Mutating a minibinder against an RNA polymerase sigma factor

The target is an RNA polymerase sigma-70 factor of the Sigma-E family, from Barrientosiimonas.

Target sequence: MSRATPTDRDLEELLRTYGGRLSALAWSLTGHRQDAEDLLQETFAQAIHRWERVVASRSVGAYLRTMMVNQFLTGRRRAASREVVSDAAVRDHEEAVVVDLDAAWTRDHLVRLVTRLPPRQRAVVVLRYLEELSVTETAEALRMSTGAVRSNTHRALRSLRGELEPEEDGVVAPVAPTTA

Starting binder sequence: MLEYYKKKYKKMDKEELKIQIFATKLYIVILEMAIKNSNDEFMREYNKKLLKLKKEILKILKKEYKK

The predicted pose of the binder on its target:
């Protein structure tokens, strides 16, 4: 029997089962500790608010993922509307990157991903390549057409191409206008 | 479930592999930050398992890219 609100045990189980996945997603979308924590907290708060829908869903994990991504997109839309300066690109760099030290992409690459991509393009890249969802699954999660998913993917990859090339003299720019 | 990923990446061309390598390296960084900043043991344990998987996936990707 599902309840209108979760018990403490229900919340503990939700965190145990989905918290890590959602935490990784929140970090992927925001790139900053405080923003990721806020997004995660907001998602859980909304899950509590809509508990009956969450537990009745065909896939709780997919439902929560969609909820978080849409919360992220709504927040960015409101910030852009108010012309609020987002400091997501220039925030706390306390954490050291250990695993990928042989590449020039470290925390700086993560910051560039967050700062260079408009929110919808960022969400598409995260779902398509970090979460490895299909185009169709991504379209469903974002309530976009598959054409829109492909278009946003293409734009995002063009923006990121400089990050994918060797740092040496082999410059391969995206199709960008030349300067005079 | 490494065999699934091996089959998937074997069908990718060099450009697709390059993109996936970048994304996987990025995800490893993200997972390490999530682990370090998590106060919840269940979140940490889940992300540690995922991190191990993504590190293995990165090895598979790099090997496929070098062919």
């Amino acid at each position: 029997m599902s309840r209108a609100t979760p018990t403490d045990r229900d919340l503990e189980e939700l965190l145990r089962t989905y918290g890590g996945r959602l935490s990784a997603l929140a970090w992927s979308l925001t790139g900053h500790r405080q923003d990721a924590e806020d997004l995660l907290q907001e998602t859980f708060a909304q899950a509590i608010h809509r508990w009956e829908r969450v537990v009745a869903s065909r896939s709780v994990g997919a439902y929560l993922r969609t909820m978080m991504v849409n919360q992220f997109l709504t927040g960015r839309r409101r910030a852009a509307s108010r012309e609020v300066v987002s400091d997501a690109a220039v925030r706390d760099h306390e954490e050291a990157v250990v695993v990928d030290l042989d590449a020039a992409w470290t925390r700086d690459h993560l910051v560039r991903l967050v700062t260079r991509l408009p929110p919808r393009q960022r969400a598409v890249v995260v779902l398509r390549y970090l979460e490895e969802l299909s185009v169709t699954e991504t379209a469903e999660a974002l309530r976009m057409s598959t054409g829109a998913v492909r278009s946003n993917t293409h734009r995002a990859l063009r923006s990121l191409r400089g990050e994918l090339e060797p740092e040496e003299d082999g410059v391969v720019a995206p199709v960008a206008p030349t300067t005079a | 479930m490494l065999e699934y990923y091996k089959k998937k990446y074997k069908k990718m061309d060099k450009e697709e592999l390059k993109i996936q390598i970048f994304a996987t390296k990025l995800y490893i960084v993200i997972l390490e930050m999530a682990i370090k900043n998590s106060n919840d043991e269940f979140m940490r344990e889940y992300n540690k398992k995922l991190l191990k998987l993504k590190k293995e996936i990165l090895k598979i990707l790099k090997k496929e890219y070098k062919k």

Every structure here, and every verdict on whether a mutation helps, harms or preserves binding, is computed rather than measured.

The first trial makes A23S in the binder's second helix, and with it the binder may well hold the target less tightly. The original alanine rests against target Y129, while the serine variant cannot be placed reliably on the target. A plausible reading is that a hydroxyl is costly to bury where a methyl group meets an aromatic ring. The starting design remains the baseline, the best design so far, on which each trial builds.

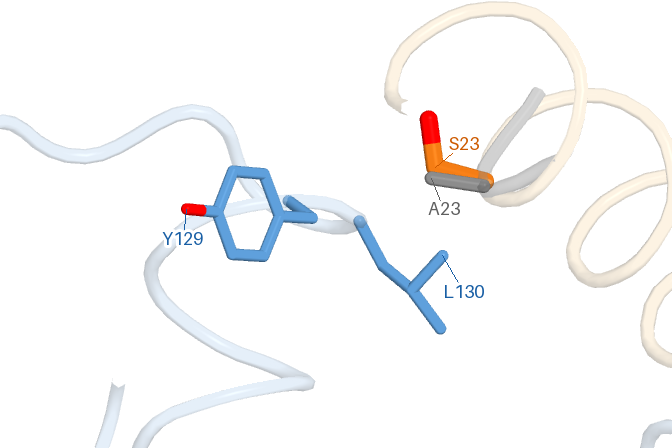
A23S near target Y129 and L130, with the old side chain in gray, the new one in orange and target residues in blue. Only one of the repeated predictions is pictured each time, with dashes for its possible hydrogen bonds; the description keeps to bonds found in a majority of the models.

Computationally, the binder carrying I19Q, also in the second helix, binds far less well than the baseline. The isoleucine lies against target Y129 and L157, and with glutamine no dependable binding arrangement emerges. A polar amide probably makes a poor substitute for branched hydrocarbon on this nonpolar surface, so binder I19 stays.

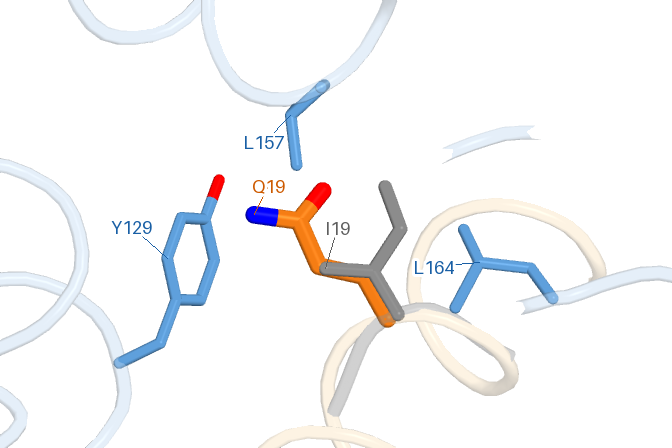
I19Q, with the variant laid onto the earlier design's pose, beside target Y129, L157 and L164.

K25M, further along that helix, presumably makes the binder inferior to the baseline. The lysine leans on target W105, whereas methionine only grazes target L110. Nearby contacts shift: binder F22 and L26 gain hydrophobic partners, but binder I30 and M33 lose target L110, and binder K18 loses target L164. The losses may outweigh the gains, and the mutation is dropped.

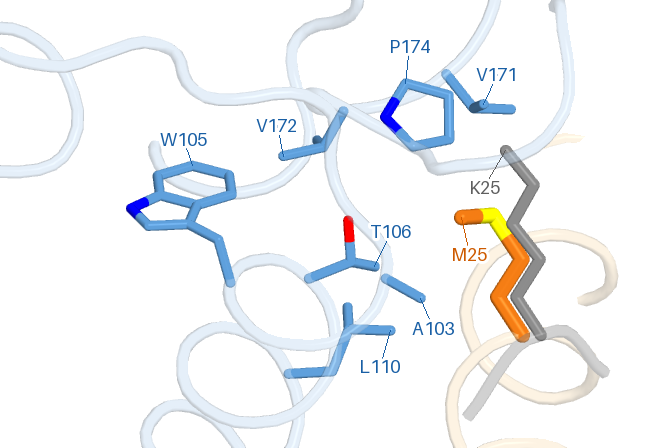
K25M with target residues including W105, T106 and L110.

Predicted affinity for the variant pairing I30V with M33F falls sharply. In the baseline, both second-helix residues touch target W27 and L110, and binder I30 also meets target S28. The variant has no trustworthy placement to compare. Valine shortens one side chain and phenylalanine stiffens and enlarges the other, so either could spoil the fit. Neither is kept.

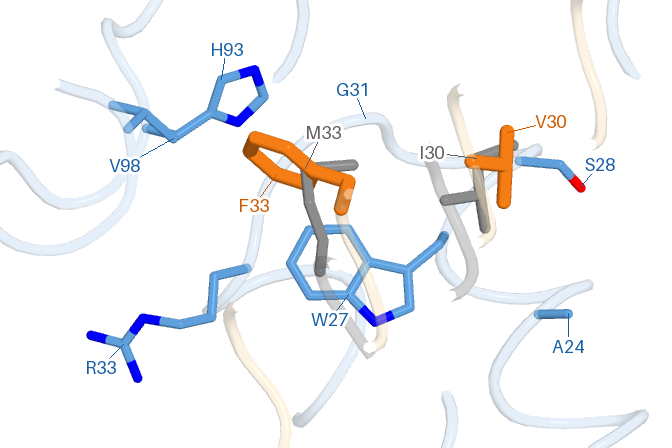
I30V and M33F with target residues including A24, W27 and S28.

The next trial evaluates F42Y in the third helix, and the computed call is favorable. Both rings lie against target R16. Over on the second helix, binder L26, V29 and M33 pick up target V114, R107 and V111, respectively, while binder I30 and M33 lose target L110. Tyrosine may suit the polar surroundings of an arginine, but its hydroxyl shows no new hydrogen bond, so the cause is unclear. F42Y joins the baseline.

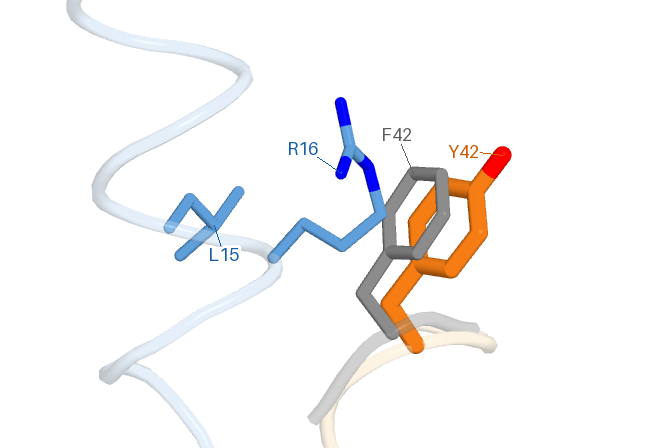
F42Y beside target L15 and R16.

With Y9T in the first helix and Y27W in the second, the binder is expected to bind much less avidly. Binder Y9 hydrogen-bonds to target E132, while threonine finds no lasting partner. Tryptophan at binder position 27 still touches target A24 and L130, but trades a hydrogen bond with target E131 for one with the L130 backbone. Binder Q20 also loses its hold on target E132 and the Y129 backbone. This disturbed polar network may explain the drop, though neither mutation can be blamed alone. Both are discarded.

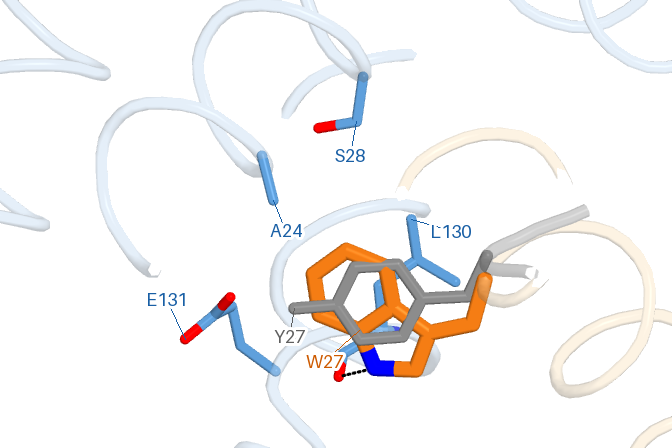
Y27W among target A24, S28, L130 and E131.

In the computed comparison, the binder carrying A23F binds far better than the baseline. Where alanine reaches only target Y129, phenylalanine extends from the second helix to target V125, Y129, L130, L157 and L160. The ring appears to fill a hydrophobic pocket that the methyl group leaves mostly empty, easily offsetting a lost contact between binder D40 and target L15. A small residue facing nonpolar neighbors can signal room to grow. A23F is carried forward.

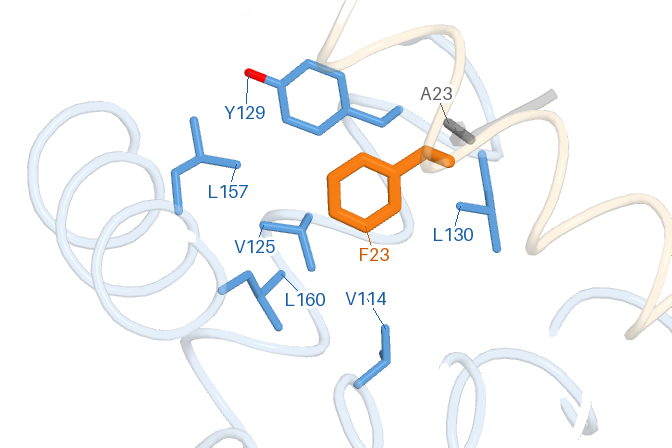
A23F with target V114, V125, Y129, L130, L157 and L160.

Together, Q20D and M33L in the second helix make the binder superior to the baseline in predicted binding. Aspartate gives up glutamine's hydrogen bond to the backbone of target Y129 and only brushes that residue, while leucine keeps methionine's contact with target W27. Binder F22 gains target L160, binder I30 gains target A24, and binder N47 forms a hydrogen bond to target S23, although binder K8 and Y9 let go of target E132. The binder may be settling into a better overall fit, but the credit cannot be divided. Both mutations enter the baseline.

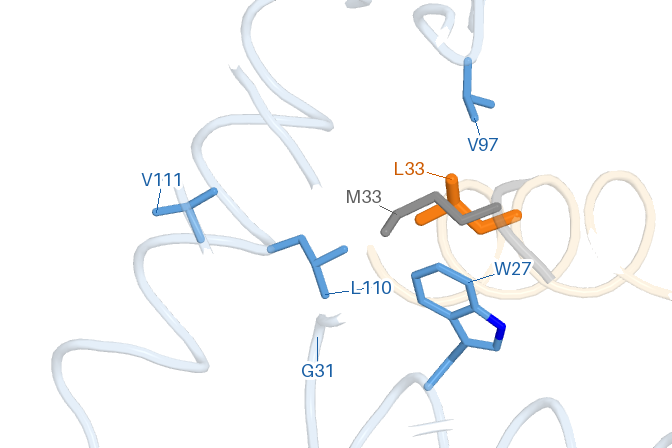
M33L with target residues including W27, L110 and V111.

Predicted affinity goes down when L26G and L33F are combined in the second helix. Glycine all but removes binder L26's contact with target L110, while phenylalanine still meets target W27. The links from binder I30 to target A24 and from binder N47 to target S23 disappear. Glycine sacrifices nonpolar surface and tends to destabilize helices, but the bulkier ring could also contribute. The baseline is unchanged.

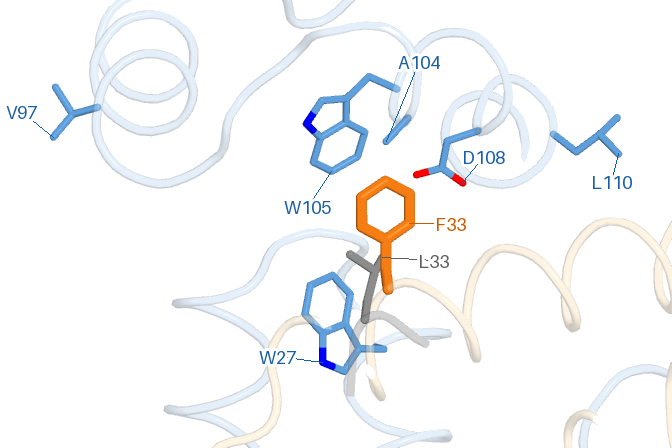
L33F with target residues including W27, W105 and L110.

For K6R in the first helix, the computed verdict on binding is neutral. Neither lysine nor arginine makes a sustained contact with the target, and the positive charge is preserved, which probably leaves the interface with little to respond to. The baseline keeps K6.

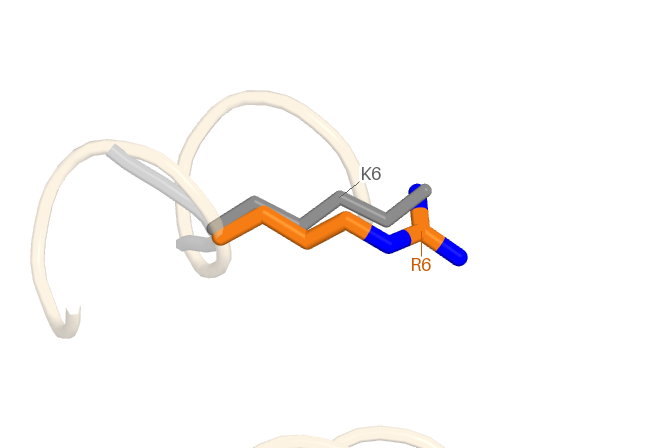
K6R, with no target residue close enough to be drawn.

With E15M and L33I, both in the second helix, the binder may well bind far more weakly. Binder E15 forms a salt bridge with target R161, despite lying near the like-charged target E165. Methionine loses that pairing and instead touches target V172, A173 and V175. Isoleucine retains leucine's contact with target W27. The lost salt bridge is a likely cause, though isoleucine's branching near the backbone may also fit the helix less well. Neither mutation is retained.

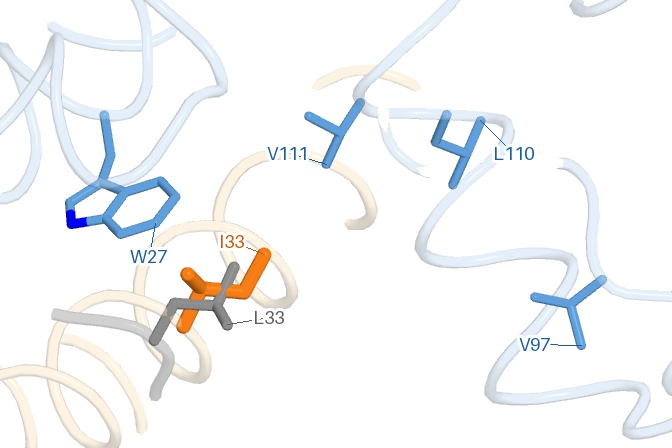
L33I beside target W27, V97, L110 and V111.

Computationally, the binder carrying M43F in the third helix binds comparably to the baseline. Both side chains cover target L15, G19 and G20, where the glycines let a helix approach closely. The ring misses methionine's contact with target L40, and binder I30 loses target A24. This surface seems to accept either nonpolar residue, and the baseline keeps M43.

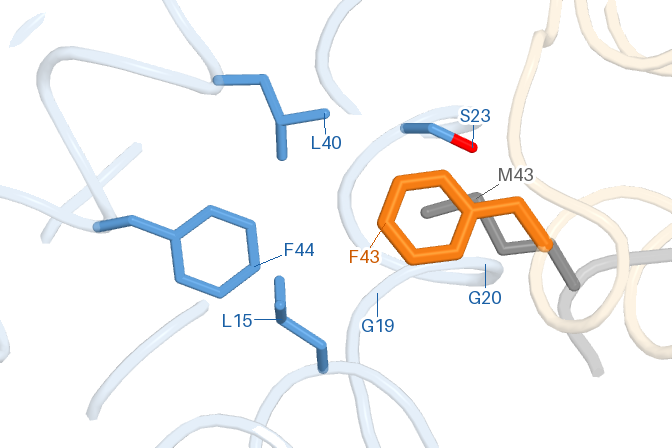
M43F with target residues including L15, G19, G20 and L40.

A34V in the second helix presumably leaves binding on par with the baseline. Alanine touches target W27, and valine adds target S23 and A24. However, binder I30 loses target A24 and binder N47 loses its hydrogen bond to target S23. Valine seems to take over its neighbors' partners for no net benefit, so it is not adopted.

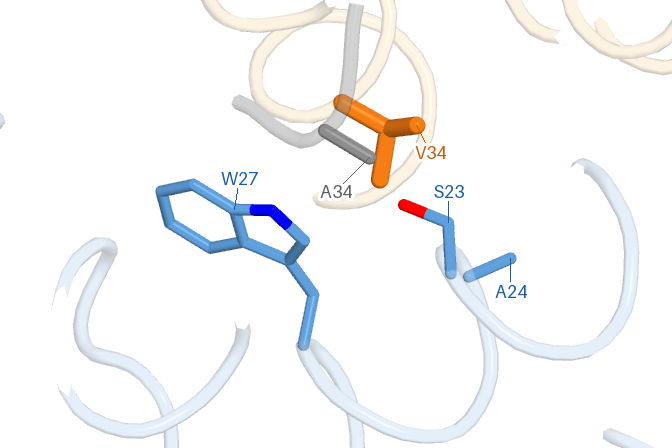
A34V beside target S23, A24 and W27.

Predicted affinity for the F23T variant drops steeply. Threonine at this second-helix position keeps only target Y129, giving up target V125, L130, L157 and L160. Together with the serine and alanine results, this suggests that the pocket rewards a large nonpolar side chain and is poorly served by small or polar ones. Binder F23 stays.

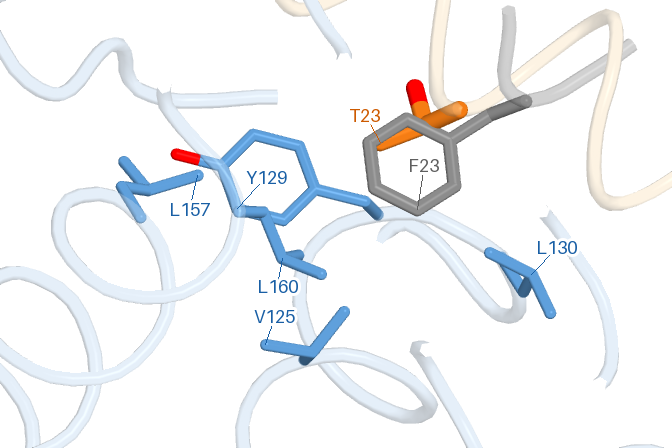
F23T among target V125, Y129, L130, L157 and L160.

K25V is evaluated next, and the predicted effect on binding is neutral. In the current baseline, this second-helix lysine forms a salt bridge with target D102, which valine exchanges for a nonpolar contact with target V99. The two may be worth about the same. Methionine fares worse here in an earlier background, so side-chain shape or context probably matters too. The lysine is retained.

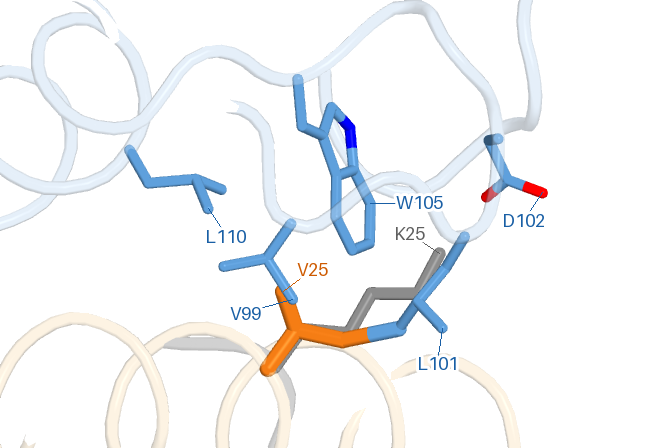
K25V with target V99, L101, D102, W105 and L110.

The best design overall carries Q20D, A23F, M33L and F42Y. It is predicted to bind far better than the starting design, and its interface is modelled with confidence.

Final binder sequence: MLEYYKKKYKKMDKEELKIDIFFTKLYIVILELAIKNSNDEYMREYNKKLLKLKKEILKILKKEYKK

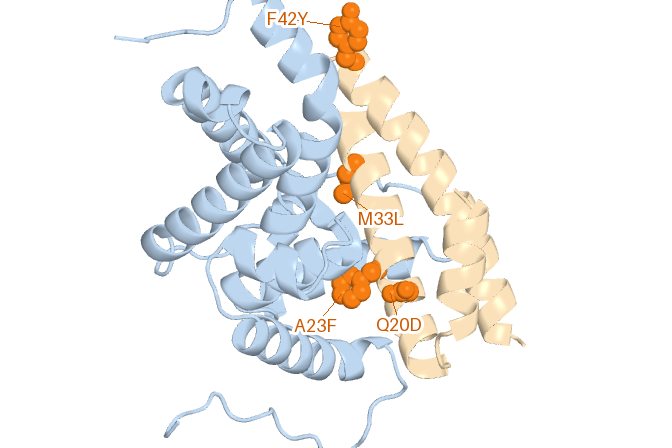
The whole final complex, with the target in pale blue, the binder in pale orange and side chains that differ from the start as orange spheres.

The predictions favor a binder whose second helix presents a hydrophobic face to this target. The clearest preference is for a large nonpolar ring at binder position 23, in the pocket of target V125, Y129, L130, L157 and L160, with a hydrophobic residue such as isoleucine alongside at position 19. Further along, binder L26 meets target L110, binder Y27 meets target L130, and binder I30, L33 and A34 gather around target W27. Positions 26, 27, 30 and 33 change only in paired mutations, so their individual needs are less certain.

On the binder's third helix, the predictions favor tyrosine over phenylalanine at position 42, against target R16, and accept methionine or phenylalanine at position 43. Polar contacts flank the hydrophobic face, including salt bridges from binder E15, K18 and K54 to target R161, E165 and E132, respectively, and hydrogen bonds from binder N37 and N47.

The predictions argue against small polar residues at binder position 23, glutamine at 19 and methionine at 25. More tentatively, they discourage shrinking binder L26 or I30, placing phenylalanine or isoleucine at 33, replacing Y9 and Y27 together, or removing the negative charge at 15.